Antibody Fv designs against a Salmondvirus four helix bundle protein

Target, the Salmondvirus four helix bundle protein (residues without a prefix): MNKLRTQAQARKLWLDFIAFKLELDRVKRPNAAITEMSDKICAMYRAISSEKYKTALKLGEEVLAVSIQYKARYEKDALQFLKLCNLAGEVVRGLKK

Starting Fv (heavy chain H: and light chain L:, each numbered sequentially): VH: QVQLVQSGAEVKKPGSSVKVSCKASGGNFKSDDISWVRQAPGQGLEWMGGIEIYVKMENYAQKFQGRVTITADESTSTAYMELSSLRSEDTAVYYCARTYLRLFDYLGFDIWGQGTMVTVSS VL: DIQMTQSPSTLSASVGDRVTITCRASQSIDNYLAWYQQKPGKAPKLLIYKASNLQSGVPSRFSGSGSGTEFTLTISSLQPDDFATYYCQQDYVTPITFGGGTKVEIK

Predicted structure:
Amino acid sequence: MNKLRTQAQARKLWLDFIAFKLELDRVKRPNAAITEMSDKICAMYRAISSEKYKTALKLGEEVLAVSIQYKARYEKDALQFLKLCNLAGEVVRGLKK
Amino acid sequence: QVQLVQSGAEVKKPGSSVKVSCKASGGNFKSDDISWVRQAPGQGLEWMGGIEIYVKMENYAQKFQGRVTITADESTSTAYMELSSLRSEDTAVYYCARTYLRLFDYLGFDIWGQGTMVTVSS
Amino acid sequence: DIQMTQSPSTLSASVGDRVTITCRASQSIDNYLAWYQQKPGKAPKLLIYKASNLQSGVPSRFSGSGSGTEFTLTISSLQPDDFATYYCQQDYVTPITFGGGTKVEIK
């Protein structure tokens, strides 16, 4: 595992994901799956930063599992969410190496 | 728009401590990353450390590890930087800066406080 | 830690000149590099984020390029308002690090 790259990817995922969630909240489109993913991504990022990689991997896999529950109403949201899921997948793959 | 307002200038004696405040307005403080950057007279910018408020994590540059403490108070939207065991070489302008969250466009330090002059002299 | 090496440290130029400042990272930072302008007595001002994106309100004569370890800031035609000190900064990982600065002075 490349620890520096994985930490950087997790940080970027967190920053992008919380920005996505906050925008949904601002436009009155909050979502329970997005909230659950946000909480798990936050916990995963903290775990990576504390070098608790087994805990981080479990949380990352849970993020991907929850992701199937979100169905975007608008194409823009769906495209942005797809990018976020791809970033989450990259973090999980980095943790498995 | 978001603004960062810092506490006023301070004159300190060697060996003492200083605590500089940075009050945020016009944004969502909990999701902010607040950094502290100092600049000695005629010198470059030096990152001291920062706090990721939502994640509740602090990071410090190695040079300041053990002497600097960065905290945040969500109820007042205020970040703090405390530097202990002051020396004359700590004389500098101390800035707080934040990163504004924008999806896929993480912007670096787009908002800076006005700076706080800290003078350390006998 | 990622070290940022900025060159030149000082640059003398005339109004109308094309100015180029370079910044090198000790390891790859992808495109997570910002450029700042600072005038005496003032806080730094963000010019460029993510290596090449122009911050709102910044004149189009400023541009940034590069990825990985080598980055440039270019001012296509220097104006009187552009005499200042410029800093690069990586935002890839903590600790956050700045270049040593480039002072752009009147020739």

All structures here were modelled, and every statement about binding is a prediction from those models, not a measurement.

The first design, H:L103F/H:F104Y, was a far poorer predicted binder than the starting Fv, which served as the template. In CDR-H3, H:Leu103 had rested against Asp16, Phe20 and Gln80, while H:Phe104 lay across Asp16, Gln80, Lys83 and Leu84 and hydrogen bonded to Asp16 through the backbone. The variant could not be placed reliably on the target. Extra bulk may have crowded this patch, though neither swap could be blamed individually.

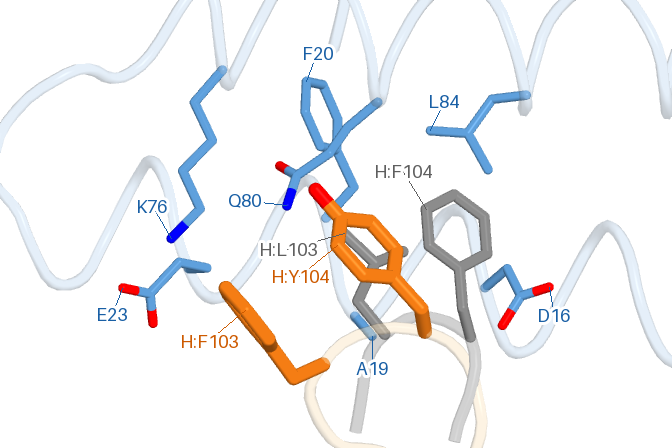
H:L103F/H:F104Y overlaid on the earlier pose near Asp16, Phe20, Gln80 and Leu84, with old side chains gray, new ones orange and target residues blue. The close-ups each come from a single predicted structure, whose polar contacts are dashed; the text counts only contacts that most of the models share.

H:Y106F/L:Y92F was predicted to weaken binding greatly. H:Tyr106 in CDR-H3 had touched Leu15 and hydrogen bonded to Arg11, and L:Tyr92 in CDR-L3 had met Ala8 and made a backbone hydrogen bond to Lys12. Each swap removed only a hydroxyl, but no dependable pose remained to show which mattered.

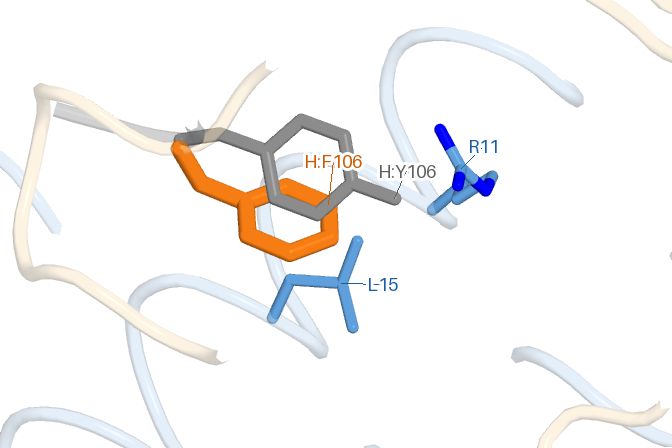
H:Y106F beside Arg11 and Leu15.

With H:F104I, predicted affinity fell sharply and the binding mode became uncertain. Isoleucine is hydrophobic like phenylalanine, but it branches close to the backbone, a shape that may have sat badly against Asp16, Gln80, Lys83 and Leu84.

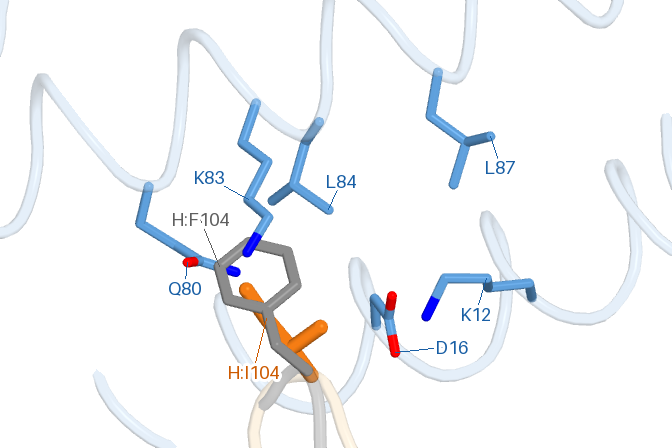
H:F104I among Asp16, Gln80, Lys83 and Leu84.

L:D91G was computed to be highly unfavorable. L:Asp91 in CDR-L3 had formed a salt bridge with Arg11 and backbone hydrogen bonds to Arg11 and Lys12. Glycine offers no charge and makes a loop more flexible, and either effect could explain why the model found no convincing complex.

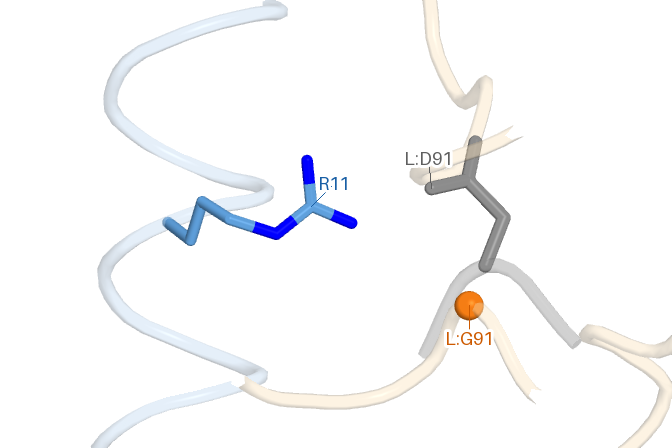
L:D91G next to Arg11.

H:R102F gave a much poorer predicted binder. H:Arg102 in CDR-H3 had only grazed Asp16 and Ala19, yet the variant had no trustworthy pose. Such faint contacts did not explain the loss, although a rigid ring might have disturbed the loop.

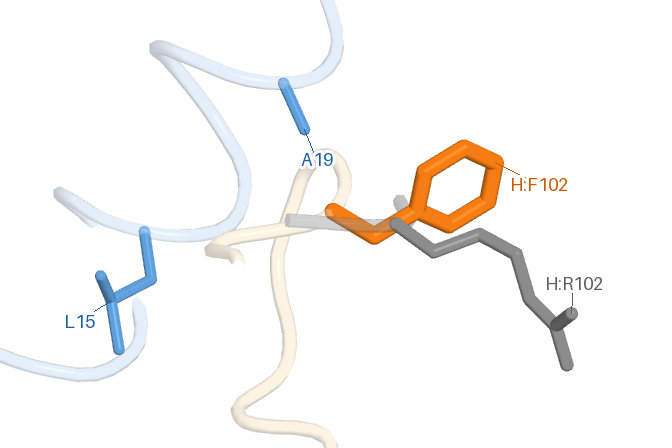
H:R102F overlaid on the earlier pose near Leu15 and Ala19.

H:Y106R was predicted to strengthen binding greatly and became the template. The arginine kept the contact with Leu15 but traded the hydrogen bond to Arg11 for a nearby like charge, which would normally repel. CDR-H2 also shifted: H:Glu52 left Tyr45 for Trp14, and H:Tyr54 left Trp14 to lie against Lys21 and hydrogen bond with it. Since the local chemistry did not account for the gain, it may have come from this reseating of the Fv.

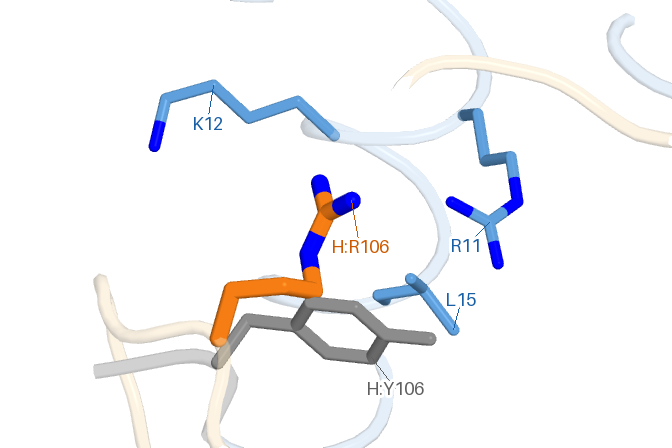
H:Y106R with Arg11, Lys12 and Leu15.

Predicted affinity dropped steeply with L:Q27M/L:D91W, and the template stayed as it was. Methionine in CDR-L1 touched Leu4 just as glutamine had. L:Trp91 kept the backbone hydrogen bond to Arg11 but lost the salt bridge, and Arg11 paired with H:Asp33 and H:Glu52 instead. H:Glu52 returned to Tyr45, and H:Tyr54 let go of Lys21. Together with the glycine result, this pointed to the loss of L:Asp91 as the likelier cause.

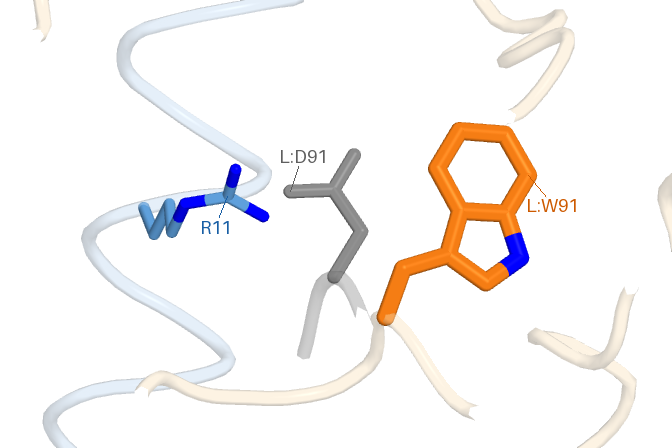
L:D91W beside Arg11.

H:Y54H/L:D30L left predicted binding about the same and was not kept. In the template, H:Tyr54 lay against Ile18, Lys21 and Leu22 and hydrogen bonded to Lys21 and Asp25. The smaller histidine ring still reached Ile18 and Leu22 and kept the bond to Lys21, perhaps enough to do without Asp25. The CDR-L1 swap gave up only a glancing contact with Arg5.

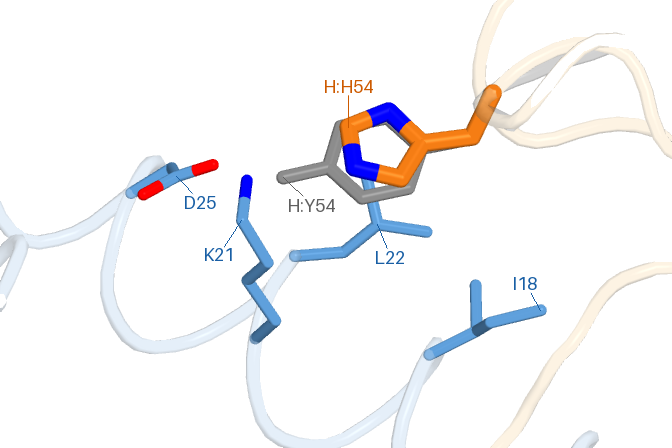
H:Y54H among Ile18, Lys21, Leu22 and Asp25.

H:D33L produced a better predicted binder and was carried forward. The CDR-H1 aspartate had made no lasting contact with the target, and leucine only brushed Arg11 and Leu15. Some contacts were even lost, including the backbone bond from L:Asp91 to Arg11. The benefit plausibly came from removing an unpaired charge near hydrophobic surface, where shedding its water would be costly.

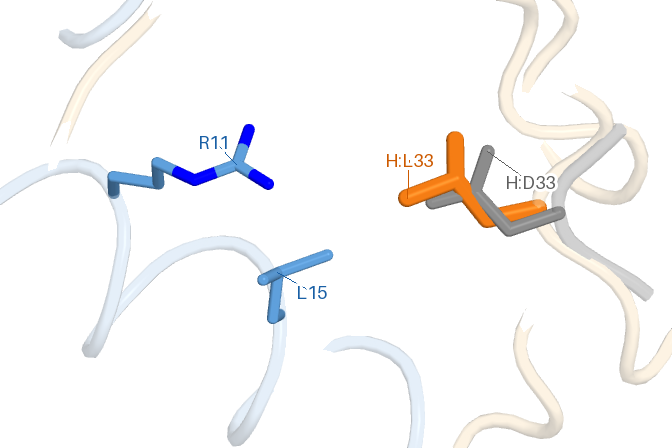
H:D33L near Arg11 and Leu15.

L:T94E made no real difference to predicted affinity, so the template was retained. The CDR-L3 threonine had lain at the fringe of Gln7, Arg11 and Tyr45. Glutamate gained a salt bridge with Arg11 and a backbone hydrogen bond to Gln7, but Arg11 already had L:Asp91 as a partner and may have had little to gain from another acid.

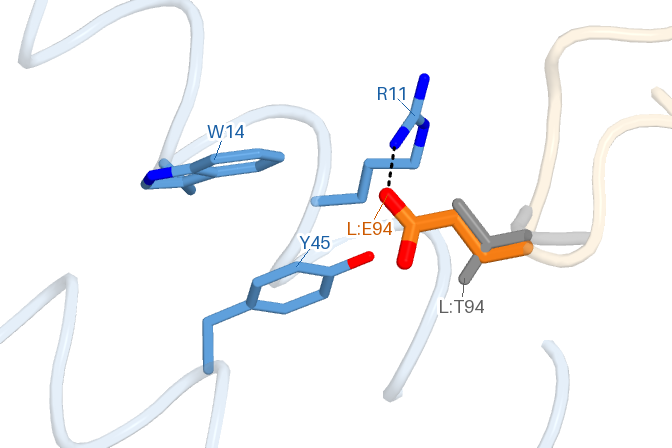
L:T94E with Arg11, Trp14 and Tyr45.

H:L33A/L:Y32D was computed to be roughly neutral and was set aside. Alanine lost the leucine's light touch on Arg11 and Leu15, while L:Asp32 in CDR-L1 formed a salt bridge with Lys12, which the tyrosine had only skimmed. The swaps may have offset each other, or H:33 may simply have needed to be uncharged.

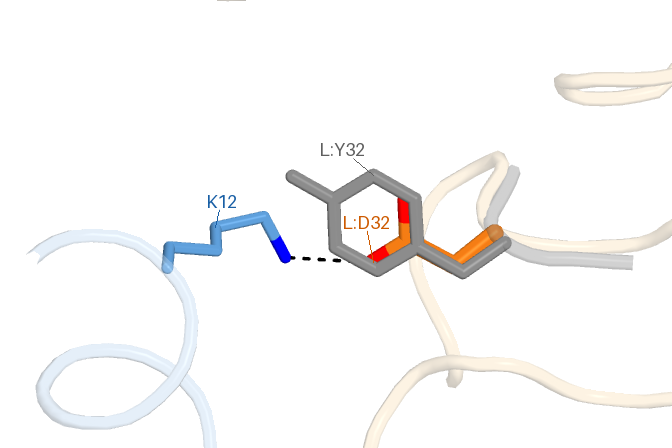
L:Y32D next to Lys12.

Predicted affinity rose with H:S31H/H:E52A, which became the new template. In CDR-H1, histidine settled against Leu22, which serine had scarcely reached. In CDR-H2, glutamate had lain against Trp14 and Ile18, and alanine kept only the Trp14 contact. Better cover for Leu22 and removal of a charge from a hydrophobic patch were both plausible causes, but the swaps were not tried separately.

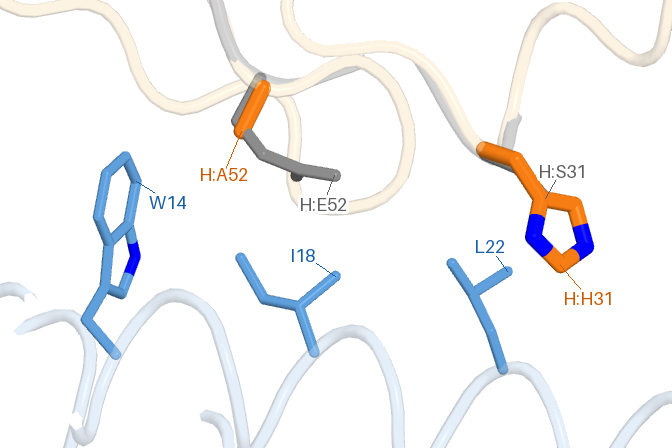
H:S31H/H:E52A with Trp14, Ile18 and Leu22.

H:Y54F had little effect on predicted binding and was not adopted. Phenylalanine lost the hydrogen bonds to Lys21 and Asp25 but still lay against both, as well as Ile18 and Leu22. As with histidine, this suggested that the ring's packing mattered more than the hydroxyl.

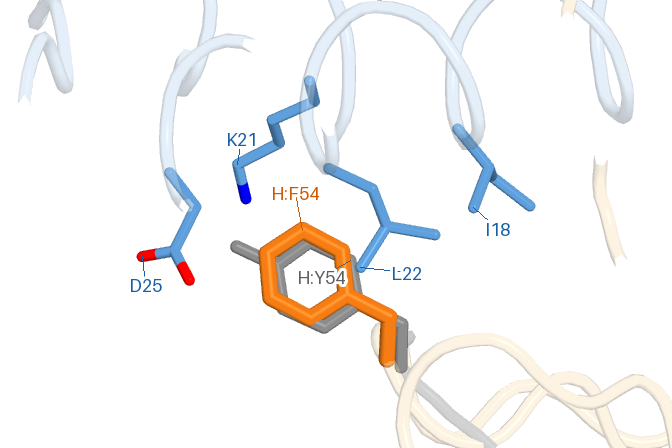
H:Y54F among Ile18, Lys21, Leu22 and Asp25.

With H:D105N, predicted affinity held steady and the template stood. Both side chains at this CDR-H3 position only skirted Asp16, so neutralizing the acid probably relieved little repulsion.

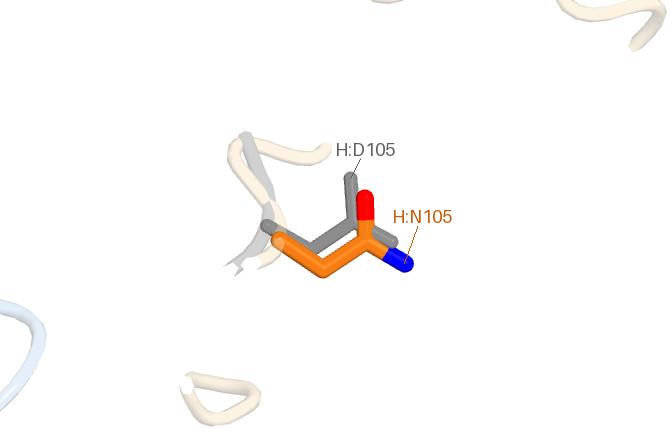
H:D105N, with no target residue close enough to be drawn.

H:L101A was about as good a predicted binder as the template and did not replace it. Alanine in CDR-H3 kept the leucine's contact with Ile18 and added Ala19. Nearby, H:Leu33 gained Trp14, while H:Tyr54 lost Ile18 and H:Lys30 lost Leu22, so the small rearrangements may have cancelled out.

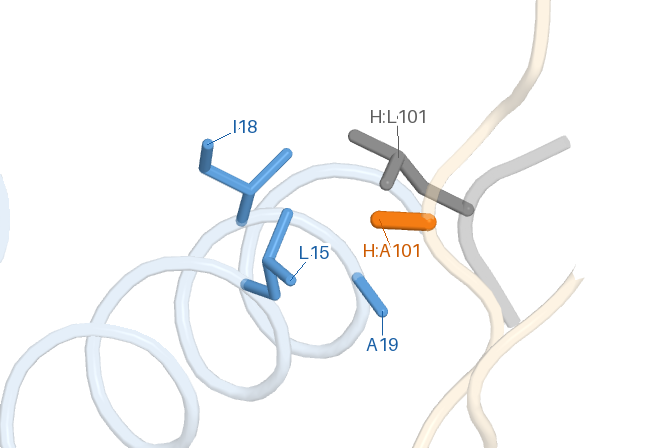
H:L101A near Leu15, Ile18 and Ala19.

H:F104G/L:Y32E left predicted affinity essentially unchanged and was not carried forward. Glycine gave up all the phenylalanine's contacts, and L:Glu32 found no steady partner, not even Lys12. The rest of CDR-H3 adjusted, with H:Leu101 reaching Leu15, H:Leu103 moving from Asp16 to Glu23, and H:Arg106 shifting from Arg11 toward Lys12. The ring was therefore dispensable in this setting. Glycine may have let the loop adapt where isoleucine could not, or the improved template may have been more forgiving.

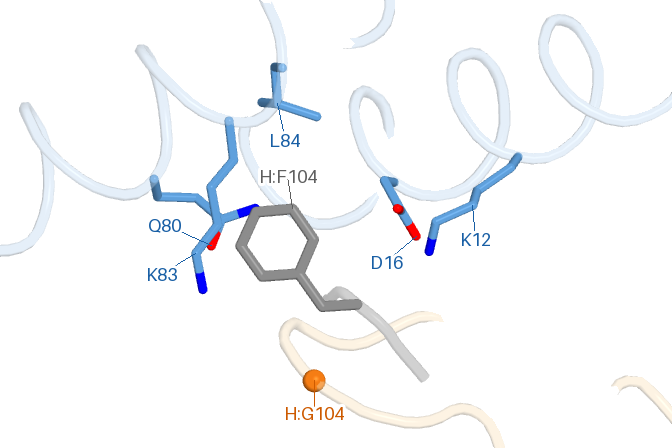
H:F104G with Asp16, Gln80, Lys83 and Leu84.

H:R102M/H:D105I was computed to be neither favorable nor unfavorable, leaving the template in place. Like the residues they replaced, H:Met102 only grazed Asp16 and Ala19, and H:Ile105 only grazed Asp16. Neither charge seemed essential, and flexible methionine was tolerated where phenylalanine, in the starting Fv, had not been.

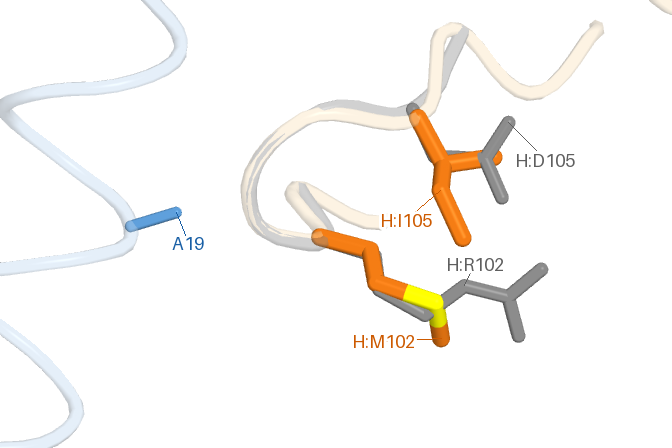
H:R102M/H:D105I near Ala19.

The best design overall carried H:S31H/H:D33L/H:E52A/H:Y106R. It was a far better predicted binder than the starting Fv, and its interface was modelled with confidence.

Final Fv: VH: QVQLVQSGAEVKKPGSSVKVSCKASGGNFKHDLISWVRQAPGQGLEWMGGIAIYVKMENYAQKFQGRVTITADESTSTAYMELSSLRSEDTAVYYCARTYLRLFDRLGFDIWGQGTMVTVSS VL: DIQMTQSPSTLSASVGDRVTITCRASQSIDNYLAWYQQKPGKAPKLLIYKASNLQSGVPSRFSGSGSGTEFTLTISSLQPDDFATYYCQQDYVTPITFGGGTKVEIK

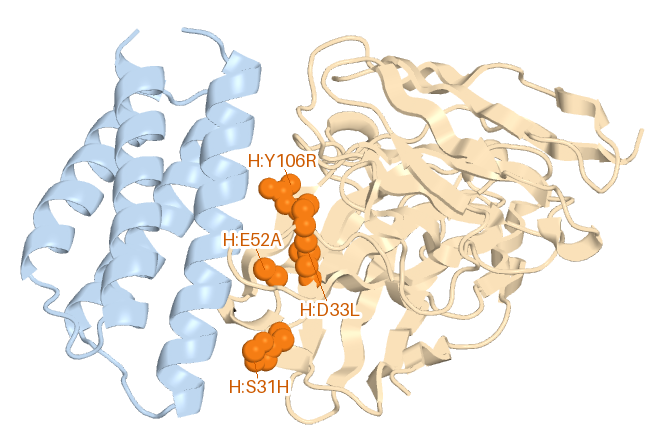
The whole final complex, with the target pale blue, the binder pale orange and side chains that differ from the start as orange spheres.

The predictions favored covering the target's hydrophobic stretch of Trp14, Leu15, Ile18 and Leu22 with mostly uncharged side chains: leucine at H:33, alanine at H:52, histidine at H:31 and a ring at H:54. Arginine at H:106, against Leu15, was the exception and gave the largest predicted gain. Arg11 was best served by keeping its salt bridge to L:Asp91. Around this core, H:Val55 and H:Met57 covered Cys42 and its neighbors, H:Glu58 paired with Arg46, H:Leu103 and H:Phe104 spanned Asp16 to Gln80, and L:Tyr92 and L:Val93 covered Leu4 and Ala8, though several of these positions were never varied.

The predictions argued against replacing L:Asp91 and against unpaired acids beside the hydrophobic stretch. In the starting Fv they also disfavored isoleucine at H:104, phenylalanine at H:102, larger side chains at H:103 and H:104 together, and removing both hydroxyls from H:Tyr106 and L:Tyr92. Designs that added salt bridges from L:94 to Arg11 or from L:32 to Lys12 brought no predicted gain.